The starting design is a 75-residue minibinder that lays two helices against 5-carboxymethyl-2-hydroxymuconate Delta-isomerase from Maritalea.

Target: MPHIIVEYAQNLAGERDIQTMCEAIFDEIASHPTFPDPSAIKVRALPYQHHVQALENDRFVHATIKLLPGRDEATKKELTGALHALLLKRLPEAASHSVDIEDLSSAYVKSAR

Starting binder: SEEDEKRFPEVRNALFLLRQIMIRVKADHSDDMEEAEGEEDAEEARERHERKMKAIKEIREALEDLEIALLRRMA

Predicted structure:
């Protein structure tokens, strides 16, 4: 049940561009064969008003893919690589583009609705 | 104003419809795999599914590239 969470500098992009990016993320992740049923995929983006990094362009974007355990490293790299390429394409003005992936804990619970 | 905010609603609508097609294609594949009789039938179902998903991905990428190109022209 993947959750994709995008954290970004608030001044990086407008609200419509972020929404469009979230839709593109859904479509890219949902198309991967490791997700036979995409109904549980959730994508969201969080703006950060307060941030710093060492570069004059301090705008960043960082995405985290959280999914049920059991996928191998090659599959995880396919997912992070695809999402990283998408962020570069959609948000080229950021100085930093990064993606991580982590397994949801054994305590993870969700409702069916 | 609102047209600027929406940015080519026709392309967005096409991507939405393609998403619905992809969801159906994946659901049909799940049914095909459950109904498969033997390994040969299952392999044939996988090959059909791979061709459909490849076509969907190519169309999606083309629509996304078109959208980006159109936005660059407006800038």
């Amino acid at each position: 049940m993947p959750h994709i969470i995008v954290e970004y500098a608030q001044n990086l992009a407008g609200e419509r561009d972020i929404q469009t990016m979230c839709e593109a993320i859904f479509d890219e992740i949902a198309s991967h064969p490791t997700f036979p049923d995409p109904s549980a995929i959730k994508v969201r983006a969080l703006p950060y008003q307060h941030h710093v990094q060492a570069l004059e362009n301090d705008r960043f974007v960082h995405a985290t893919i959280k999914l049920l355990p059991g996928r191998d490293e090659a599959t995880k790299k396919e997912l992070t690589g695809a999402l990283h390429a998408l962020l570069l394409k959609r948000l080229p003005e950021a100085a930093s583009h990064s993606v991580d992936i982590e397994d949801l804990s054994s305590a993870y619970v969700k409702s069916a609705r | 104003s609102e047209e600027d905010e929406k940015r080519f609603p026709e392309v967005r609508n096409a991507l939405f419809l393609l998403r619905q097609i992809m969801i159906r294609v994946k659901a049909d594949h799940s049914d095909d795999m459950e109904e498969a009789e033997g390994e040969e039938d299952a392999e044939e179902a996988r090959e059909r599914h791979e061709r459909k998903m490849k076509a969907i991905k190519e169309i999606r990428e083309a629509l996304e590239d078109l959208e980006i190109a159109l936005l660059r022209r407006m800038a």

On binder helix 1, R7, R12 and R19 form salt bridges with target D17, E23 and D27, while K26 reaches a target loop. On helix 2, R60 pairs with target E28, and D65 and E67 pair with target K89 and R90.

All structures and outcomes here come from prediction, and real binding may differ. Each mutant is made from, and compared with, the best design so far, called the incumbent. Residues belong to the binder unless marked as the target's.

## Mutant 1

Q: R12 pairs with target E23, K26 hydrogen-bonds to the backbone of target A30, H32 and F35, and M53 rests on target S31. What do R12Q, K26T and M53S do?

A: They are predicted to diminish binding sharply, and no reliable pose emerges. Shorter, neutral side chains probably cannot maintain these contacts.

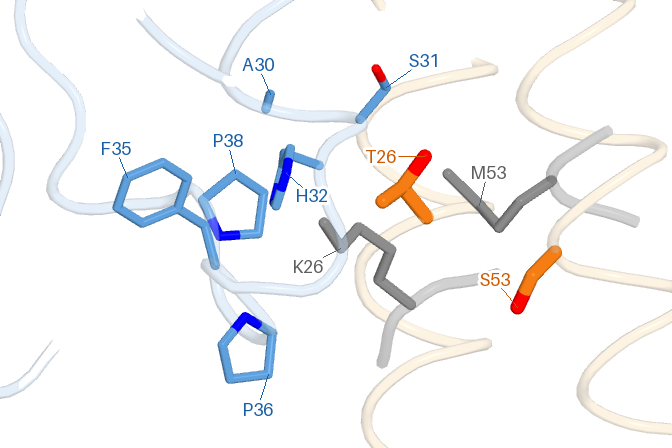
K26T and M53S, overlaid on the earlier pose near target A30, S31, H32 and F35, with old side chains gray, new ones orange and target residues blue. Each close-up shows one of several predicted models, with close polar atoms joined by dashes; only those that persist from model to model count as bonds in the text.

## Mutant 2

Q: I23 grazes target P38, while V25 and M74 have no lasting target contact. How do I23F, V25A and M74L fare?

A: They are expected to enhance affinity, and this mutant becomes the incumbent. F23 packs against target F26 and P38, while A25 and L74 stay uninvolved. An aromatic ring suits that nonpolar patch and may explain the gain, though it is not tested alone.

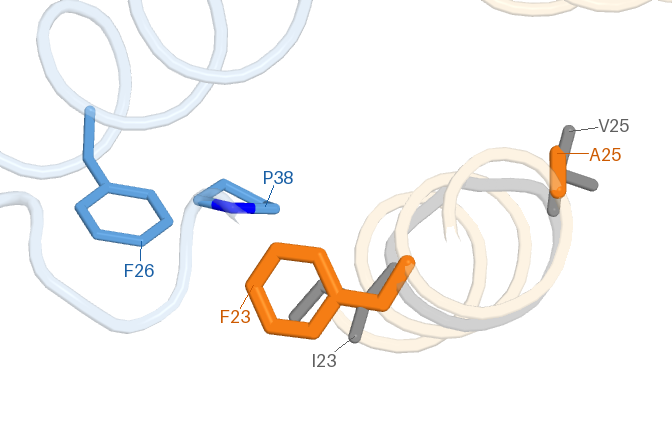
I23F and V25A, with target F26 and P38.

## Mutant 3

Q: R60 engages target D27, E28 and S31, E64 sits near the like-charged target D27, and E67 pairs with target R90. What follows from R60I, E64Q and E67A?

A: The calculation disfavors them. Q64 gains hydrogen bonds to target D27 and R90, but I60 only packs on target D27, and A67 merely brushes target T20. The lost salt bridges may outweigh the new bonds.

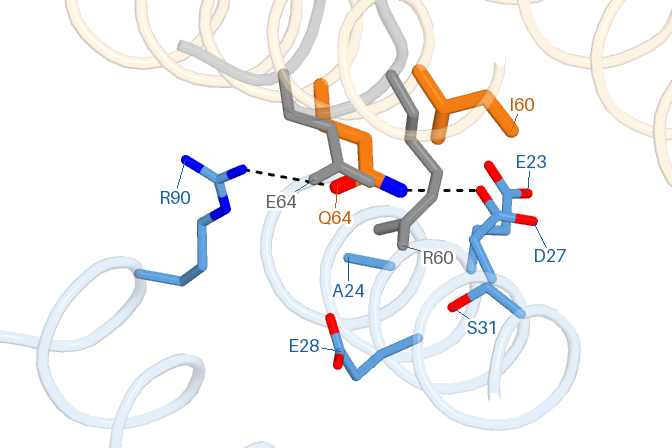
E64Q and R60I, with target D27, E28, S31 and R90.

## Mutant 4

Q: D4 pairs with target R16, R19 bridges target E23 and D27 while lying on target F26, and I68 packs on target K89 and R90. What about D4Q, R19V and I68S?

A: Expected affinity drops steeply, and the binder has no dependable placement. Losing charge pairs and nonpolar packing together is a plausible cause.

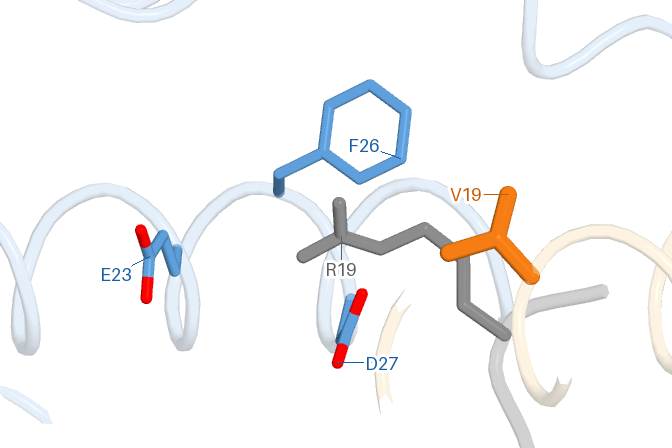
R19V, with target E23, F26 and D27.

## Mutant 5

Q: D4 pairs with target R16, F23 covers target F26 and P38, and K26 bonds to the backbone of target A30, H32 and F35. What comes of D4R, F23Y and K26H?

A: Binding is predicted to diminish greatly. Y23 keeps the packing, but R4 lies against the like-charged target R16, and H26 bonds to the backbone of target A30 and P36 instead. Histidine probably cannot mimic lysine's flexible, charged tip, and the lost salt bridge may add to the cost.

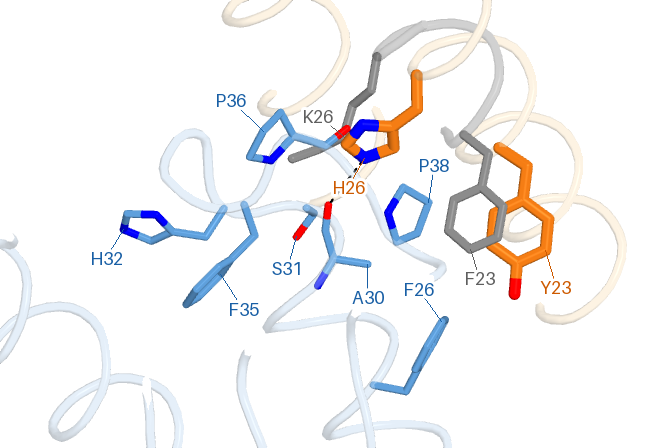
K26H and F23Y, with target F26, A30, H32, F35, P36 and P38.

## Mutant 6

Q: D4 pairs with target R16, F23 lies on target F26 and P38, and L71 skims target D17. How does the calculation treat D4E, F23V and L71Y?

A: It disfavors them. E4 and Y71 make no stable contact, and V23 only grazes target P38. Valine, like the original isoleucine, seems too small to span this patch.

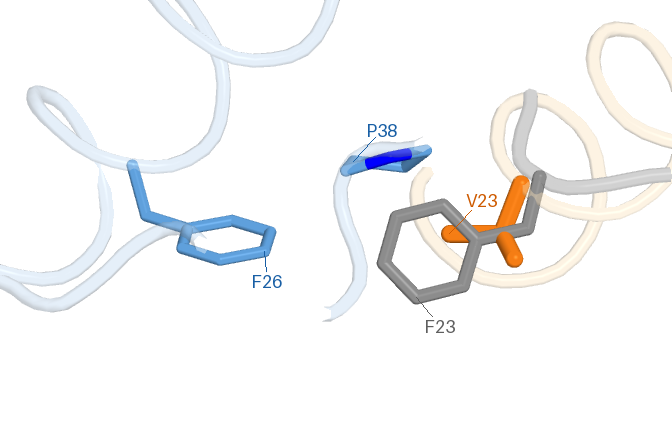
F23V, with target F26 and P38.

## Mutant 7

Q: R19 pairs with target E23 and D27, M53 touches target S31, and R60 pairs with target E28. What happens with R19H, M53I and R60E?

A: A large reduction in affinity is expected, with no trustworthy pose. Both arginines facing the target's acidic helix are gone, and E60 would probably be repelled by it.

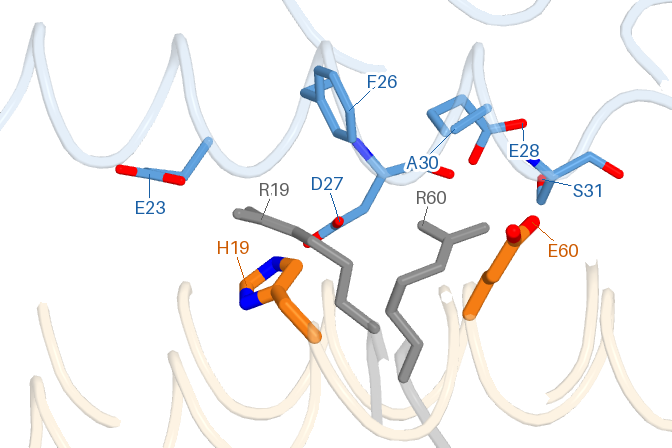
R60E and R19H, overlaid on the earlier pose beside target E23, D27 and E28.

## Mutant 8

Q: R19 and R60 flank target D27, while R72 lightly touches target K89 and P92. What is the effect of R19E, R60Q and R72D?

A: The calculation strongly disfavors them and cannot place the binder with confidence. Glutamine can donate hydrogen bonds but has no charge, and E19 would face target carboxylates, so charge matching probably suffers.

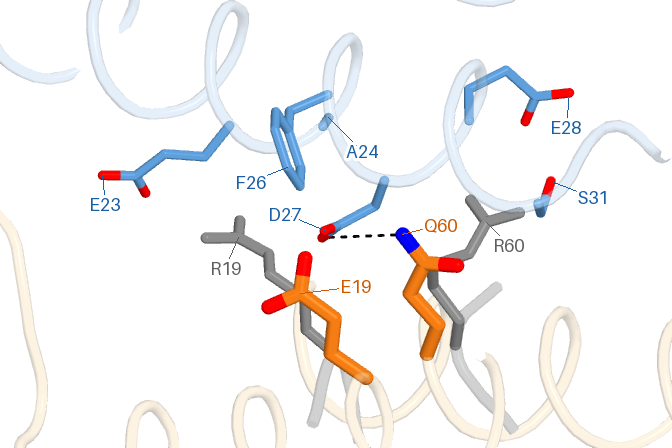
R19E and R60Q, with target E23, D27, E28 and S31.

## Mutant 9

Q: M22 packs on target A30 and S31, K57 brushes target E28, and R60 forms a salt bridge with that same glutamate. Where do M22Y, K57E and R60Y lead?

A: They are predicted to diminish binding severely, leaving the pose uncertain. Positive charge near target E28 is stripped away, and the bulky rings may also crowd the target helix.

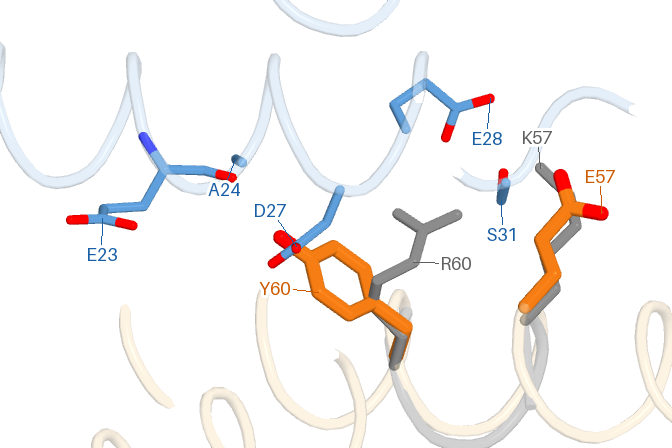
R60Y and K57E, overlaid on the earlier pose near target D27, E28 and S31.

## Mutant 10

Q: R12 pairs with target E23, K26 bonds to the target loop's backbone, and R72 skims target K89 and P92. What do R12K, K26M and R72Y bring?

A: Affinity is expected to be much reduced. K12 keeps the salt bridge, and Y72 reaches target R16 and D17. M26 packs on target P36 and P38 but makes no hydrogen bonds, suggesting that lysine's amino group matters as well as its length.

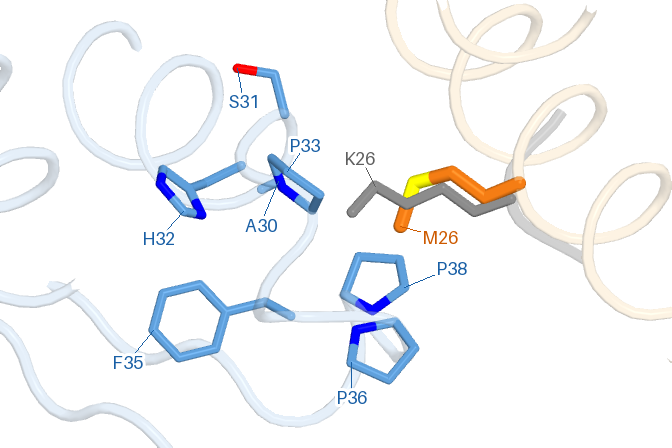
K26M, with target A30, H32, F35, P36 and P38.

## Mutant 11

Q: E64 lies near target D27, I68 rests on target K89 and R90, and L71 grazes target D17. How do E64K, I68A and L71F perform?

A: They are heavily disfavored by the calculation, and no credible pose results. K64 might suit target D27 but would also be near the positive target R90, while alanine probably gives up isoleucine's packing.

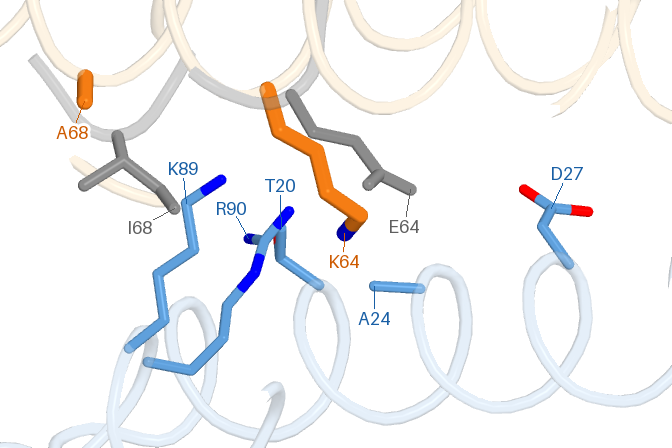
E64K and I68A, overlaid on the earlier pose near target D27, K89 and R90.

## Mutant 12

Q: D4 pairs with target R16, R19 contacts target E23, F26 and D27, and R72 lightly meets target K89 and P92. What results from D4E, R19G and R72D?

A: Predicted binding falls steeply, without a settled pose. Glycine removes the side chain behind R19's contacts and may also loosen helix 1.

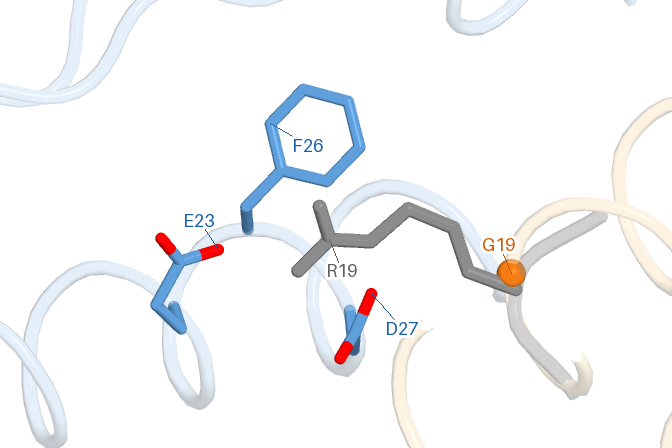
R19G, overlaid on the earlier pose beside target E23, F26 and D27.

## Mutant 13

Q: M22 packs on target A30 and S31, E47 has no lasting target contact, and E64 sits near the like-charged target D27. What do M22V, E47A and E64Q do?

A: They are expected to enhance affinity greatly, giving a new incumbent. V22 only brushes target A30 and S31, A47 stays uninvolved, and Q64 grazes target A24 and R90. Elsewhere, E5 gains a salt bridge with target R16, and F8 packs on target R16 and T20.

Less charge repulsion and a smaller residue at 22 may let the helices settle better. No single mutation can be credited, and E64Q also appears in the disfavored mutant 3, where R60 and E67 are lost.

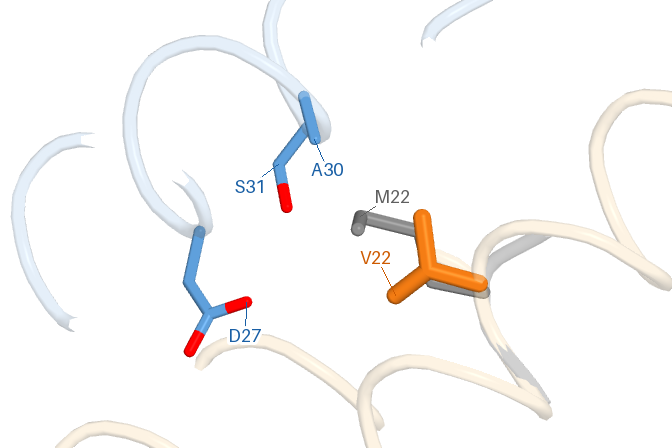
M22V, with target D27, A30 and S31.

## Mutant 14

Q: R19 now contacts target F26 and D27, V22 skims target A30 and S31, and I68 packs on target K89 and R90. What about R19H, V22M and I68G?

A: The calculation disfavors them by a wide margin and finds no reliable pose. Earlier designs dock with M22, so the lost arginine and isoleucine are likelier causes.

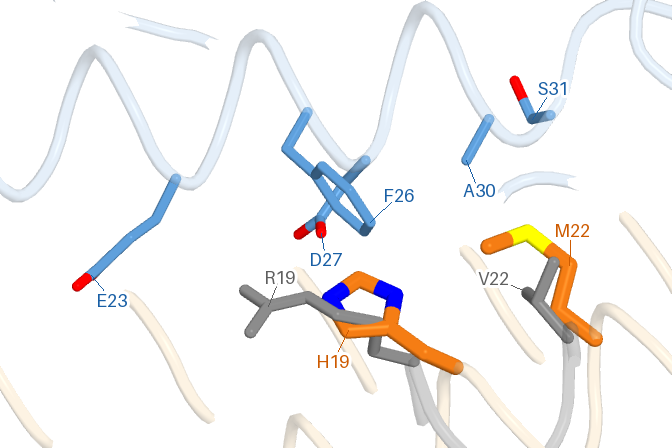
R19H and V22M, with target F26, D27, A30 and S31.

## Mutant 15

Q: K26 bonds to the target loop's backbone, M53 touches target S31, and E67 pairs with target R90 while lying near target T20 and E23. How do K26R, M53Q and E67A fare?

A: Binding is predicted to diminish sharply, and the placement is uncertain. Arginine keeps the charge, but its broad tip may not fit the loop. The other mutations may cost packing and a salt bridge.

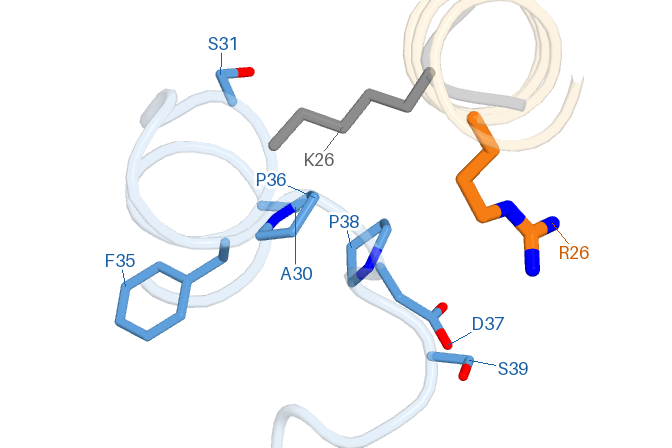
K26R, overlaid on the earlier pose near target A30, S31, F35 and P38.

## Mutant 16

Q: E5 pairs with target R16, R19 contacts target F26 and D27, and I68 rests on target K89 and R90. What follows from E5D, R19V and I68M?

A: They are expected to reduce affinity greatly, with no dependable pose. Every mutant lacking R19 behaves this way, which points to its loss, although the other mutations may contribute.

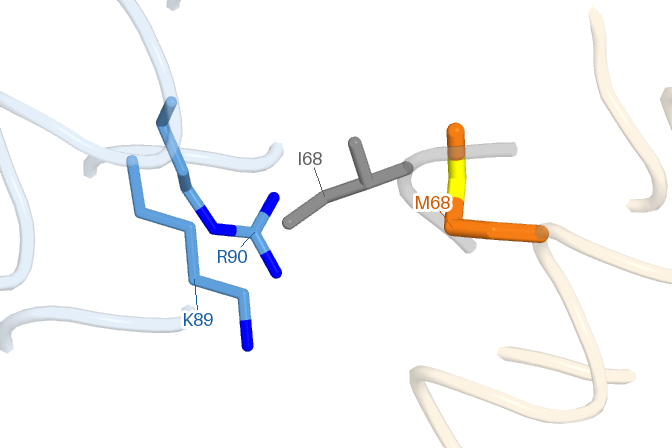
I68M, overlaid on the earlier pose beside target K89 and R90.

## What the target wants

The best design is mutant 13, which carries M22V, I23F, V25A, E47A, E64Q and M74L. It has a confidently modelled interface and is predicted to bind far better than the start.

Final binder: SEEDEKRFPEVRNALFLLRQIVFRAKADHSDDMEEAEGEEDAEEARARHERKMKAIKEIREALQDLEIALLRRLA

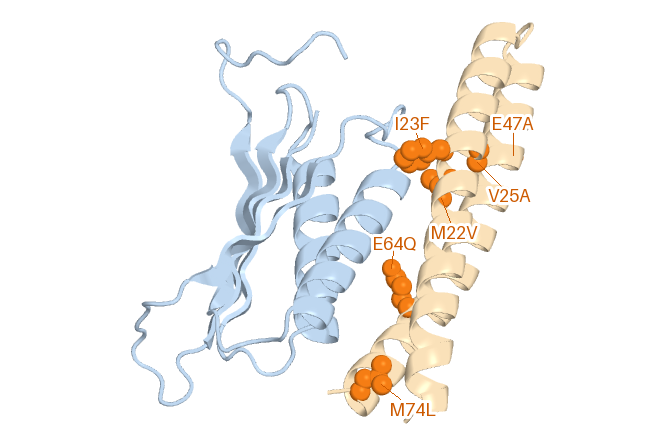
The final complex, with the target pale blue, the binder pale orange and changed side chains as orange spheres.

The predictions favor arginines at binder positions 19 and 60, facing target D27 and E28, and a positive side chain at 12 for target E23. They favor lysine at 26 to hydrogen-bond with the backbone of target A30, H32 and F35, and phenylalanine at 23 to cover target F26 and P38.

The target's basic residues are met by binder acids, with E5 at target R16, D65 at target K89 and E67 at target R90. Nonpolar side chains complete the fit: F8 and L71 on target R16, M53 on target S31, and I68 on target K89 and R90. Small V22 and neutral Q64 are favored as part of a combination.

The predictions argue against replacing R19, K26, R60 or I68, shrinking F23, or adding negative charge opposite the target's acidic helix. Since mutations always come in groups, these preferences for individual positions remain inferences.